# Designing a minibinder for a thioesterase domain-containing protein

The target is a thioesterase domain-containing protein from Lactobacillaceae.

Target sequence: MNLLEELNIKIEHSTSQKTIISLKVSDVIKQPYGFVHGGINAVLAETAASIAANCVAPDGQIAIGASVNTNHLTPVSYGVLKAIAHPIHIGGSLQVWQVEIFQFPLHKLSSTSVVTTVFHAAPK

Starting binder: NLEEEVKEKFESMSDEELAKIFGNEEKNRALAEYAEKNGLFELLMKFADDFWERQAEYEKSQQ

Predicted starting complex, target first:
Amino acid sequence: MNLLEELNIKIEHSTSQKTIISLKVSDVIKQPYGFVHGGINAVLAETAASIAANCVAPDGQIAIGASVNTNHLTPVSYGVLKAIAHPIHIGGSLQVWQVEIFQFPLHKLSSTSVVTTVFHAAPK
Amino acid sequence: NLEEEVKEKFESMSDEELAKIFGNEEKNRALAEYAEKNGLFELLMKFADDFWERQAEYEKSQQ
């Protein structure tokens, strides 16, 4: 069982040019005041960026996160978080992604992130 | 059944009427809570996705 399965993260679309994942808000991801924990935005941003980067990873390699910078803009307490990743830069060893997360059904921008990924030898 | 009734209701509404619901946080929250209690959450998300996509296309056409 992995994190995507435990959180029930769904992959709605996955290409290097646009990757969309979603997560239904549930009590298990909330902080004590009833808002989704801000760290979930960072998890979603890195996940979306890694999926996008793995679309262009060379044979025998995977993309892994090297850094995540997330600004939490609006707290979320219900609905769905939809993360959308687009490339800023796709290099031979390092990739940079812009990830925006919206709350649905209100379609409100919840966070924005910049994620750097690097290629690493795939585990056996 | 309830799912069919809700679906028909949404399909009959104009985008102006939908904007009053989807664009108002209090109404939006109440609708999401109702949909979850009644097993209609996925249906609600589909209509919301479609509505916001149409709004985005309309805004592009006004530039």

All structures and binding effects described here are computed predictions that only experiments could confirm.

## The binder's third and fourth helices

Trial 1. With the starting binder as the reference, what does Arg29Met/Asp49Ile do?

Result: The pair ranks worse. In helix 3, Met29 still rests against the target's Tyr78 but lacks arginine's hydrogen bond to neighbouring Ser77. In helix 4, Ile49 keeps the contact with target Phe104 but gives up a salt bridge to target Lys82. Either polar loss could be responsible.

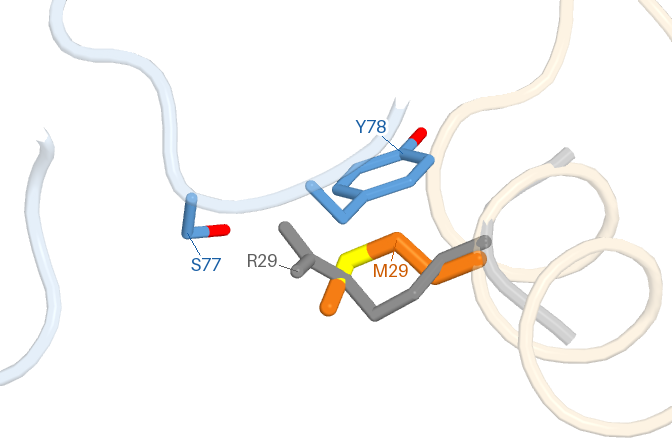
Arg29Met beside target Ser77 and Tyr78, with the old side chain gray, the new one orange and target residues blue. The close-ups each come from a single predicted structure, whose polar contacts are dashed; the text counts only contacts that most of the models share.

Trial 2. How does Arg29Leu fare on its own?

Result: Predicted affinity is lower. Leucine also retains the contact with target Tyr78 and loses the bond to Ser77, suggesting that arginine's polar tip adds something beyond packing. Binder Asn28 loses its hydrogen bond to the backbone of target Pro105 as well.

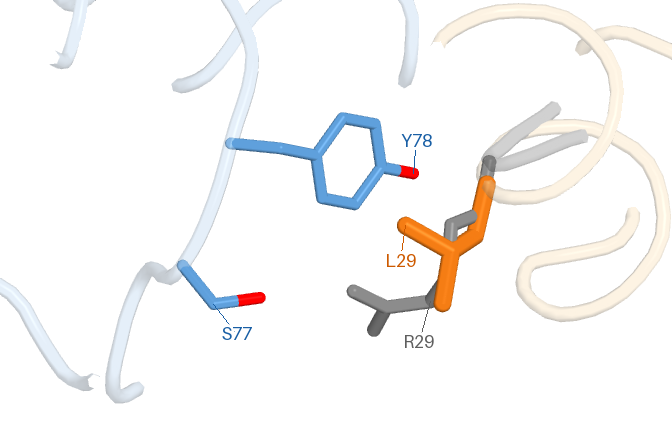
Arg29Leu near target Ser77 and Tyr78.

Trial 3. What follows from Met45Val in helix 4?

Result: This swap is predicted to impair binding. Methionine spans the target's Val80, Phe104 and Pro105, while the valine variant cannot be placed reliably. A short, branched side chain may lack the reach for this hydrophobic patch.

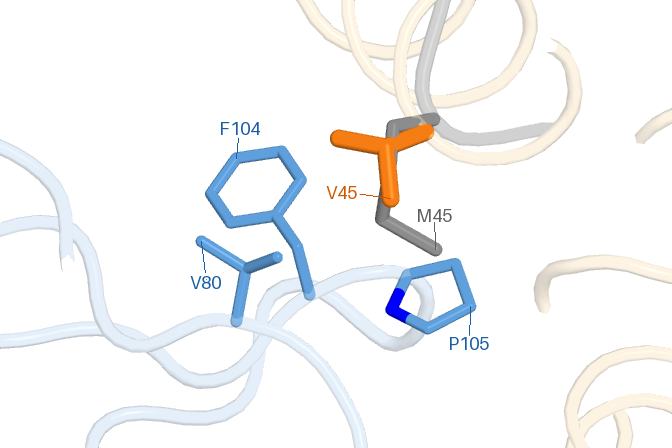
Met45Val with target Val80, Phe104 and Pro105.

Trial 4. How does helix 3 respond to Asn28Glu?

Result: The design ranks far worse. Asparagine hydrogen-bonds to the target's Tyr78 and Pro105 backbone while lying against Pro105 and Leu106. With glutamate, no dependable binding arrangement emerges. A longer, charged side chain probably fits poorly between these two target loops.

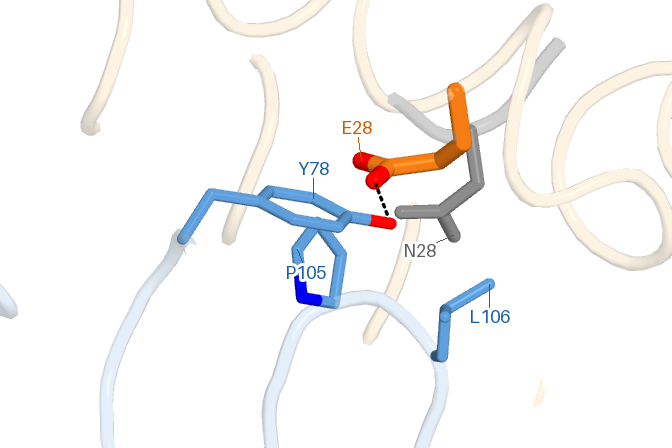
Asn28Glu among target Tyr78, Pro105 and Leu106.

Trial 5. What is the effect of Phe41Gln in helix 4?

Result: Predicted affinity falls. The ring covers target Lys24, Gly79 and Val80, whereas glutamine touches only Lys24. Binder Glu36 loses its salt bridge to that lysine, and binder Leu44 gains a contact with target Pro105 as Met45 loses one. The position seems to prefer a nonpolar side chain.

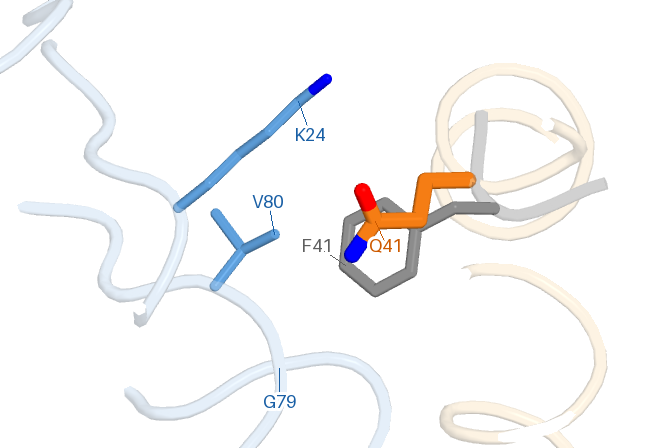
Phe41Gln beside target Lys24, Gly79 and Val80.

Trial 6. Where does Arg29Ser/Glu36Thr, both in helix 3, rank?

Result: It ranks far worse, and its placement on the target is uncertain. In the reference, Arg29 reaches target Ser77 and Tyr78, and Glu36 pairs with target Lys24. Short, neutral replacements may not span those gaps, though the two effects cannot be separated.

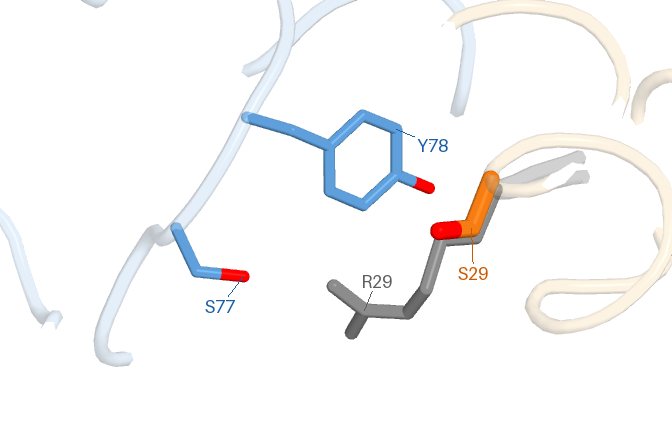
Arg29Ser with target Ser77 and Tyr78.

Trial 7. What does Leu44Val do in helix 4?

Result: Predicted affinity is lower. Leucine only grazes target Pro105, and valine makes no lasting contact with the target. So small a difference does not clearly explain the outcome.

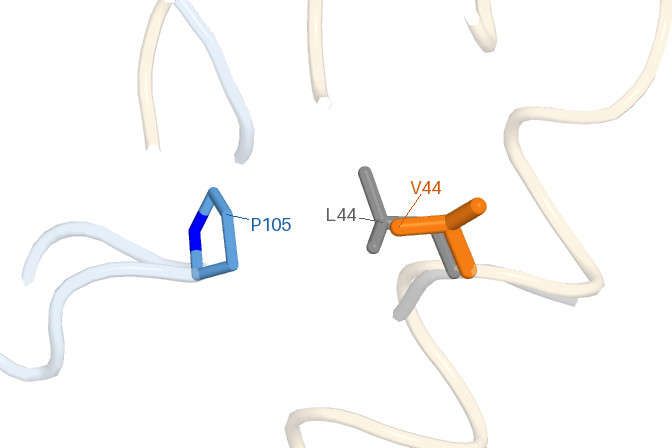
Leu44Val near target Pro105.

Trial 8. Farther along that helix, how does Trp52Leu fare?

Result: It is predicted to impair binding greatly. Tryptophan lies against the target's Phe104, Leu106 and His107 and hydrogen-bonds to its Pro105 backbone. The leucine variant finds no trustworthy fit, plausibly because leucine offers neither a broad ring nor a side-chain hydrogen-bond donor.

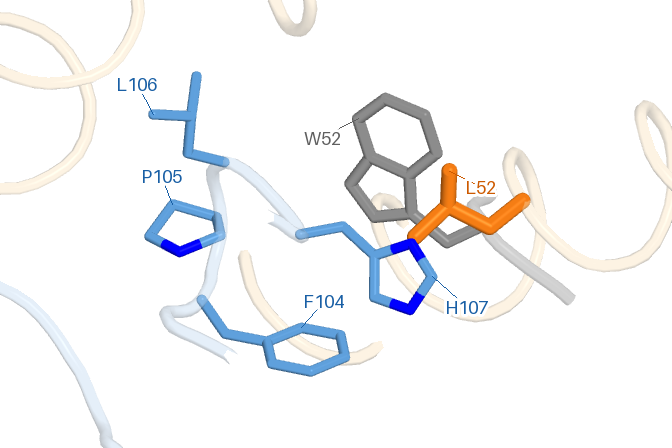
Trp52Leu with target Phe104, Pro105, Leu106 and His107.

## Around the target's Tyr78, Val80 and Pro105

Trial 9. Back in helix 3, what happens with Asn28Ser?

Result: The swap ranks better and becomes the reference. Serine keeps the hydrogen bond to target Tyr78 while giving up asparagine's contacts with target Pro105 and Leu106. Those losses do not explain a gain, but a smaller polar group may sit more comfortably between the loops.

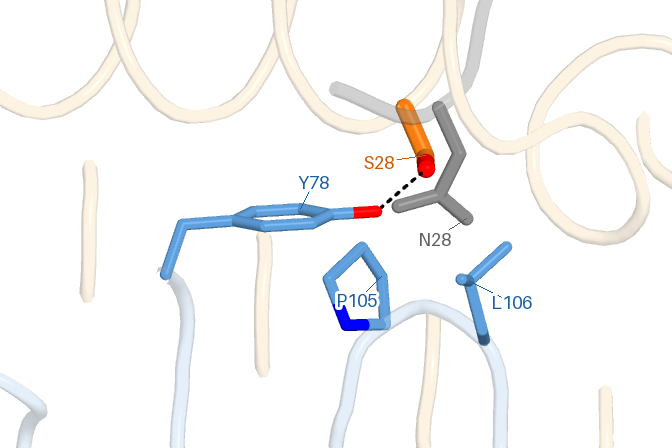
Asn28Ser among target Tyr78, Pro105 and Leu106.

Trial 10. How does Phe41Leu/Lys46Phe in helix 4 compare?

Result: Predicted affinity is higher, and both swaps carry forward. Leu41 maintains nonpolar contact with target Lys24 and Val80 but no longer meets Gly79, while binder Ser28 now touches target Pro105. Neither lysine nor phenylalanine at position 46 steadily engages the target. Because the swaps come together, neither can claim the gain alone.

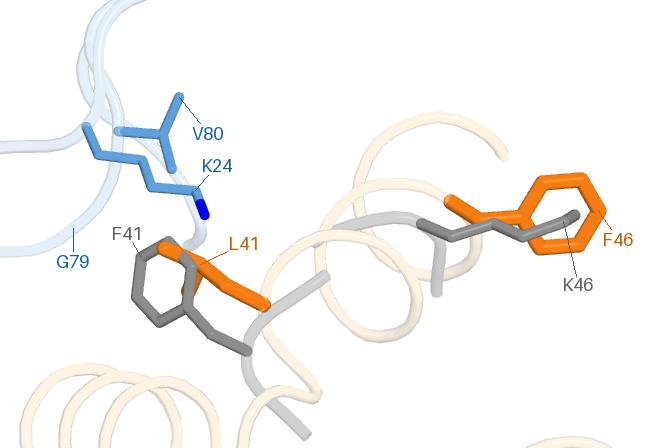
Phe41Leu/Lys46Phe with target Lys24, Gly79 and Val80.

Trial 11. What comes of Tyr34Trp in helix 3?

Result: The ranking is essentially unchanged, and the reference keeps Tyr34. Neither ring makes persistent contact with the target, which is probably why the exchange matters little.

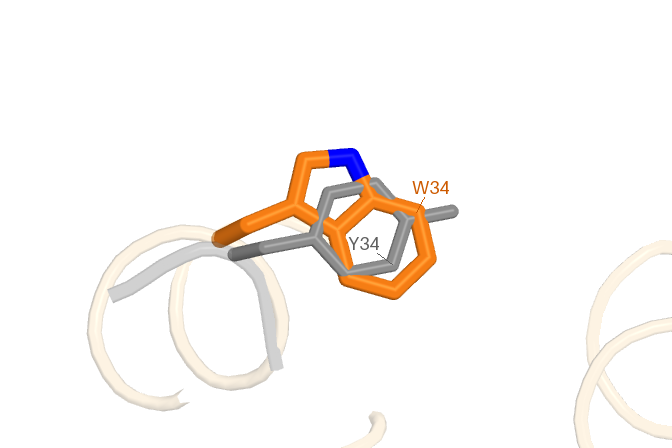
Tyr34Trp, with no target residue near enough to draw.

Trial 12. How does Ala48Val in helix 4 perform?

Result: It is predicted to improve binding and joins the reference. Alanine touches target Pro105, and valine reaches target Phe104 too. The extra carbons plausibly fill a small hydrophobic space, outweighing binder Ala32's lost contact with target Tyr78.

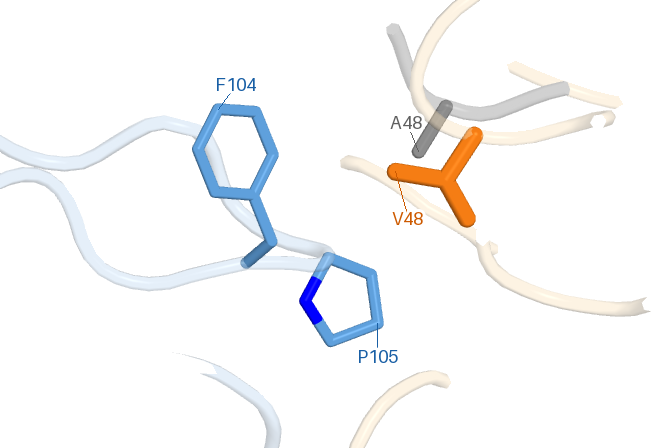
Ala48Val beside target Phe104 and Pro105.

## The target's Tyr78 and Pro105 loops

Trial 13. What does Phe22Trp/Glu25Phe, in helices 2 and 3, do?

Result: Predicted affinity is far lower. Trp22 meets target Pro105 as phenylalanine does. In the current reference, Glu25 touches target Tyr78 and Leu106 and makes a backbone hydrogen bond to Tyr78, but Phe25 retains only the packing against Tyr78. Binder Arg29 also loses its bond to target Ser77. Added bulk from either swap may disturb this polar network.

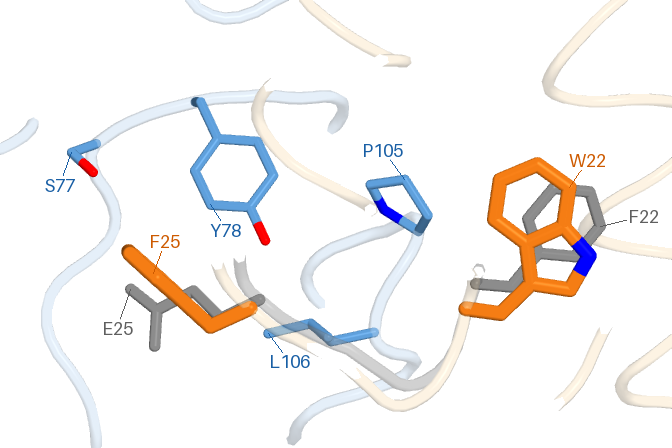
Phe22Trp/Glu25Phe with target Ser77, Tyr78, Pro105 and Leu106.

Trial 14. And what about Phe22Asn alone?

Result: This design ranks far worse. Phenylalanine's contact with target Pro105 disappears, and asparagine merely brushes target Leu106. Binder Ile21 now meets Pro105, while binder Ser28 leaves that proline, packs against target Tyr78 and hydrogen-bonds to the Leu106 backbone. Binder Glu25 loses its backbone bond to Tyr78. The rearrangement suggests that Phe22 helps seat the binder.

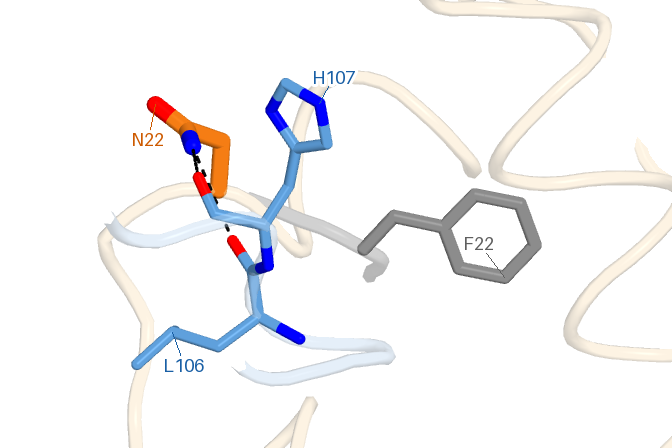
Phe22Asn near target Leu106 and His107, with the old binder laid onto the new pose.

Trial 15. Where does Ser28Ala/Val48Leu land?

Result: The pair is predicted to impair binding severely. Ala28 touches target Pro105 and Leu106 but cannot make serine's hydrogen bond to target Tyr78. Leu48 keeps valine's target partners, Phe104 and Pro105. Elsewhere, binder Phe22 parts from Pro105 and binder Glu25 from Tyr78. The missing hydroxyl, crowding by leucine or both could be the cause.

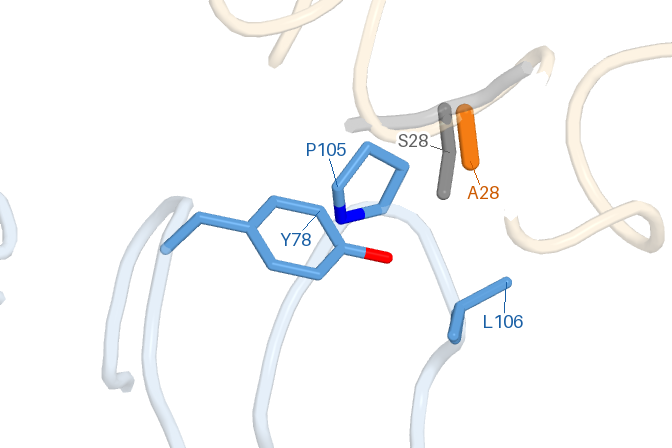
Ser28Ala among target Tyr78, Pro105 and Leu106.

## Near the target's Lys24

Trial 16. How does Ala32Ser/Leu41Val, in helices 3 and 4, compare?

Result: It ranks about level with the reference and is not carried forward. Ala32, by now resting on target Pro105, becomes a serine that only skims target Tyr78, Gly79 and Pro105. Val41 touches target Lys24 but no longer Val80, and binder Glu36 loses its salt bridge and packing with Lys24. These contacts appear dispensable in this setting.

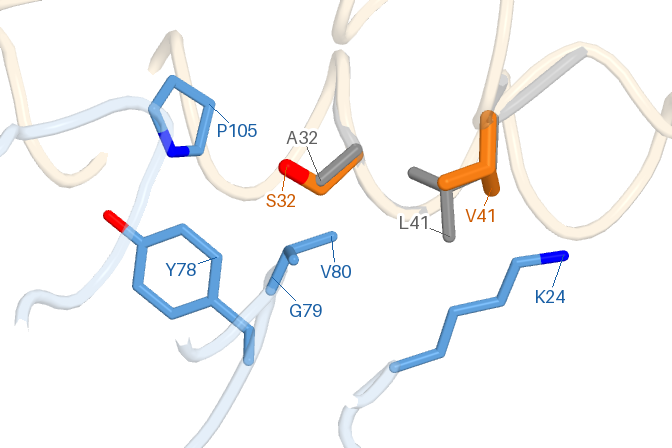
Ala32Ser/Leu41Val with target Lys24, Tyr78, Gly79, Val80 and Pro105.

Trial 17. What is the effect of Glu36Arg in helix 3?

Result: Predicted affinity drops sharply. Glutamate lies against target Lys24 and pairs with its charge, whereas the arginine variant has no reliable placement. Since the previous trial tolerates losing that bridge, repulsion from the lysine or arginine's bulk is a likelier cause than the missing bridge alone.

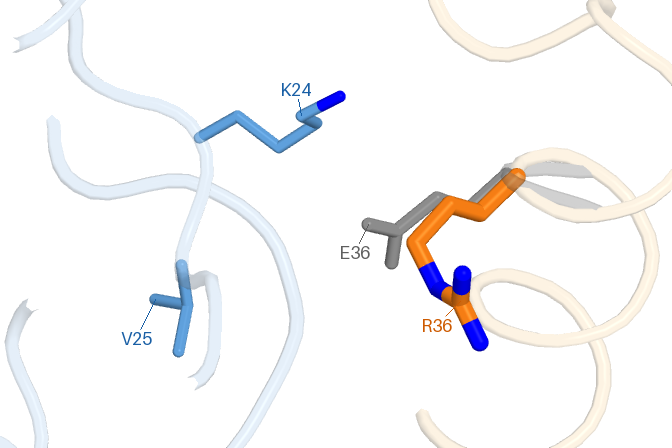
Glu36Arg near target Lys24 and Val25, with the variant laid onto the earlier design's pose.

## The whole interface

The best design carries Asn28Ser/Phe41Leu/Lys46Phe/Ala48Val. It ranks far better than the start, and its interface is predicted with confidence.

Final binder: NLEEEVKEKFESMSDEELAKIFGNEEKSRALAEYAEKNGLLELLMFFVDDFWERQAEYEKSQQ

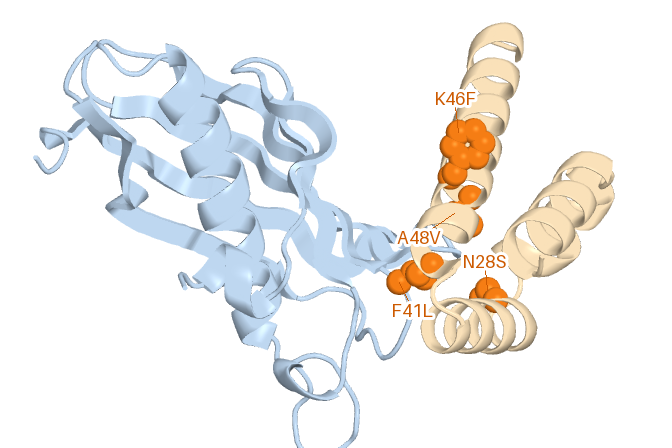
The final complex, with the target pale blue, the binder pale orange and side chains that differ from the start as orange spheres.

The predictions favor hydrophobic cover for the target's Val80 and its Phe104 to His107 stretch. On the binder, that means phenylalanine at 22, a long methionine at 45, a compact valine at 48 and tryptophan at 52, with a nonpolar residue such as leucine at 41.

At target Ser77 and Tyr78, they favor hydrogen bonds from the binder's small Ser28 and long Arg29, along with the backbone bond involving Glu25. The binder's acidic Glu36, Glu42 and Asp49 pair with target Lys24, Lys10 and Lys82, respectively, although no trial isolates the value of these bridges.

The predictions argue against glutamate at binder position 28, arginine at 36, polar amides at 22 or 41, purely nonpolar side chains at 29, and smaller replacements at 44, 45 or 52.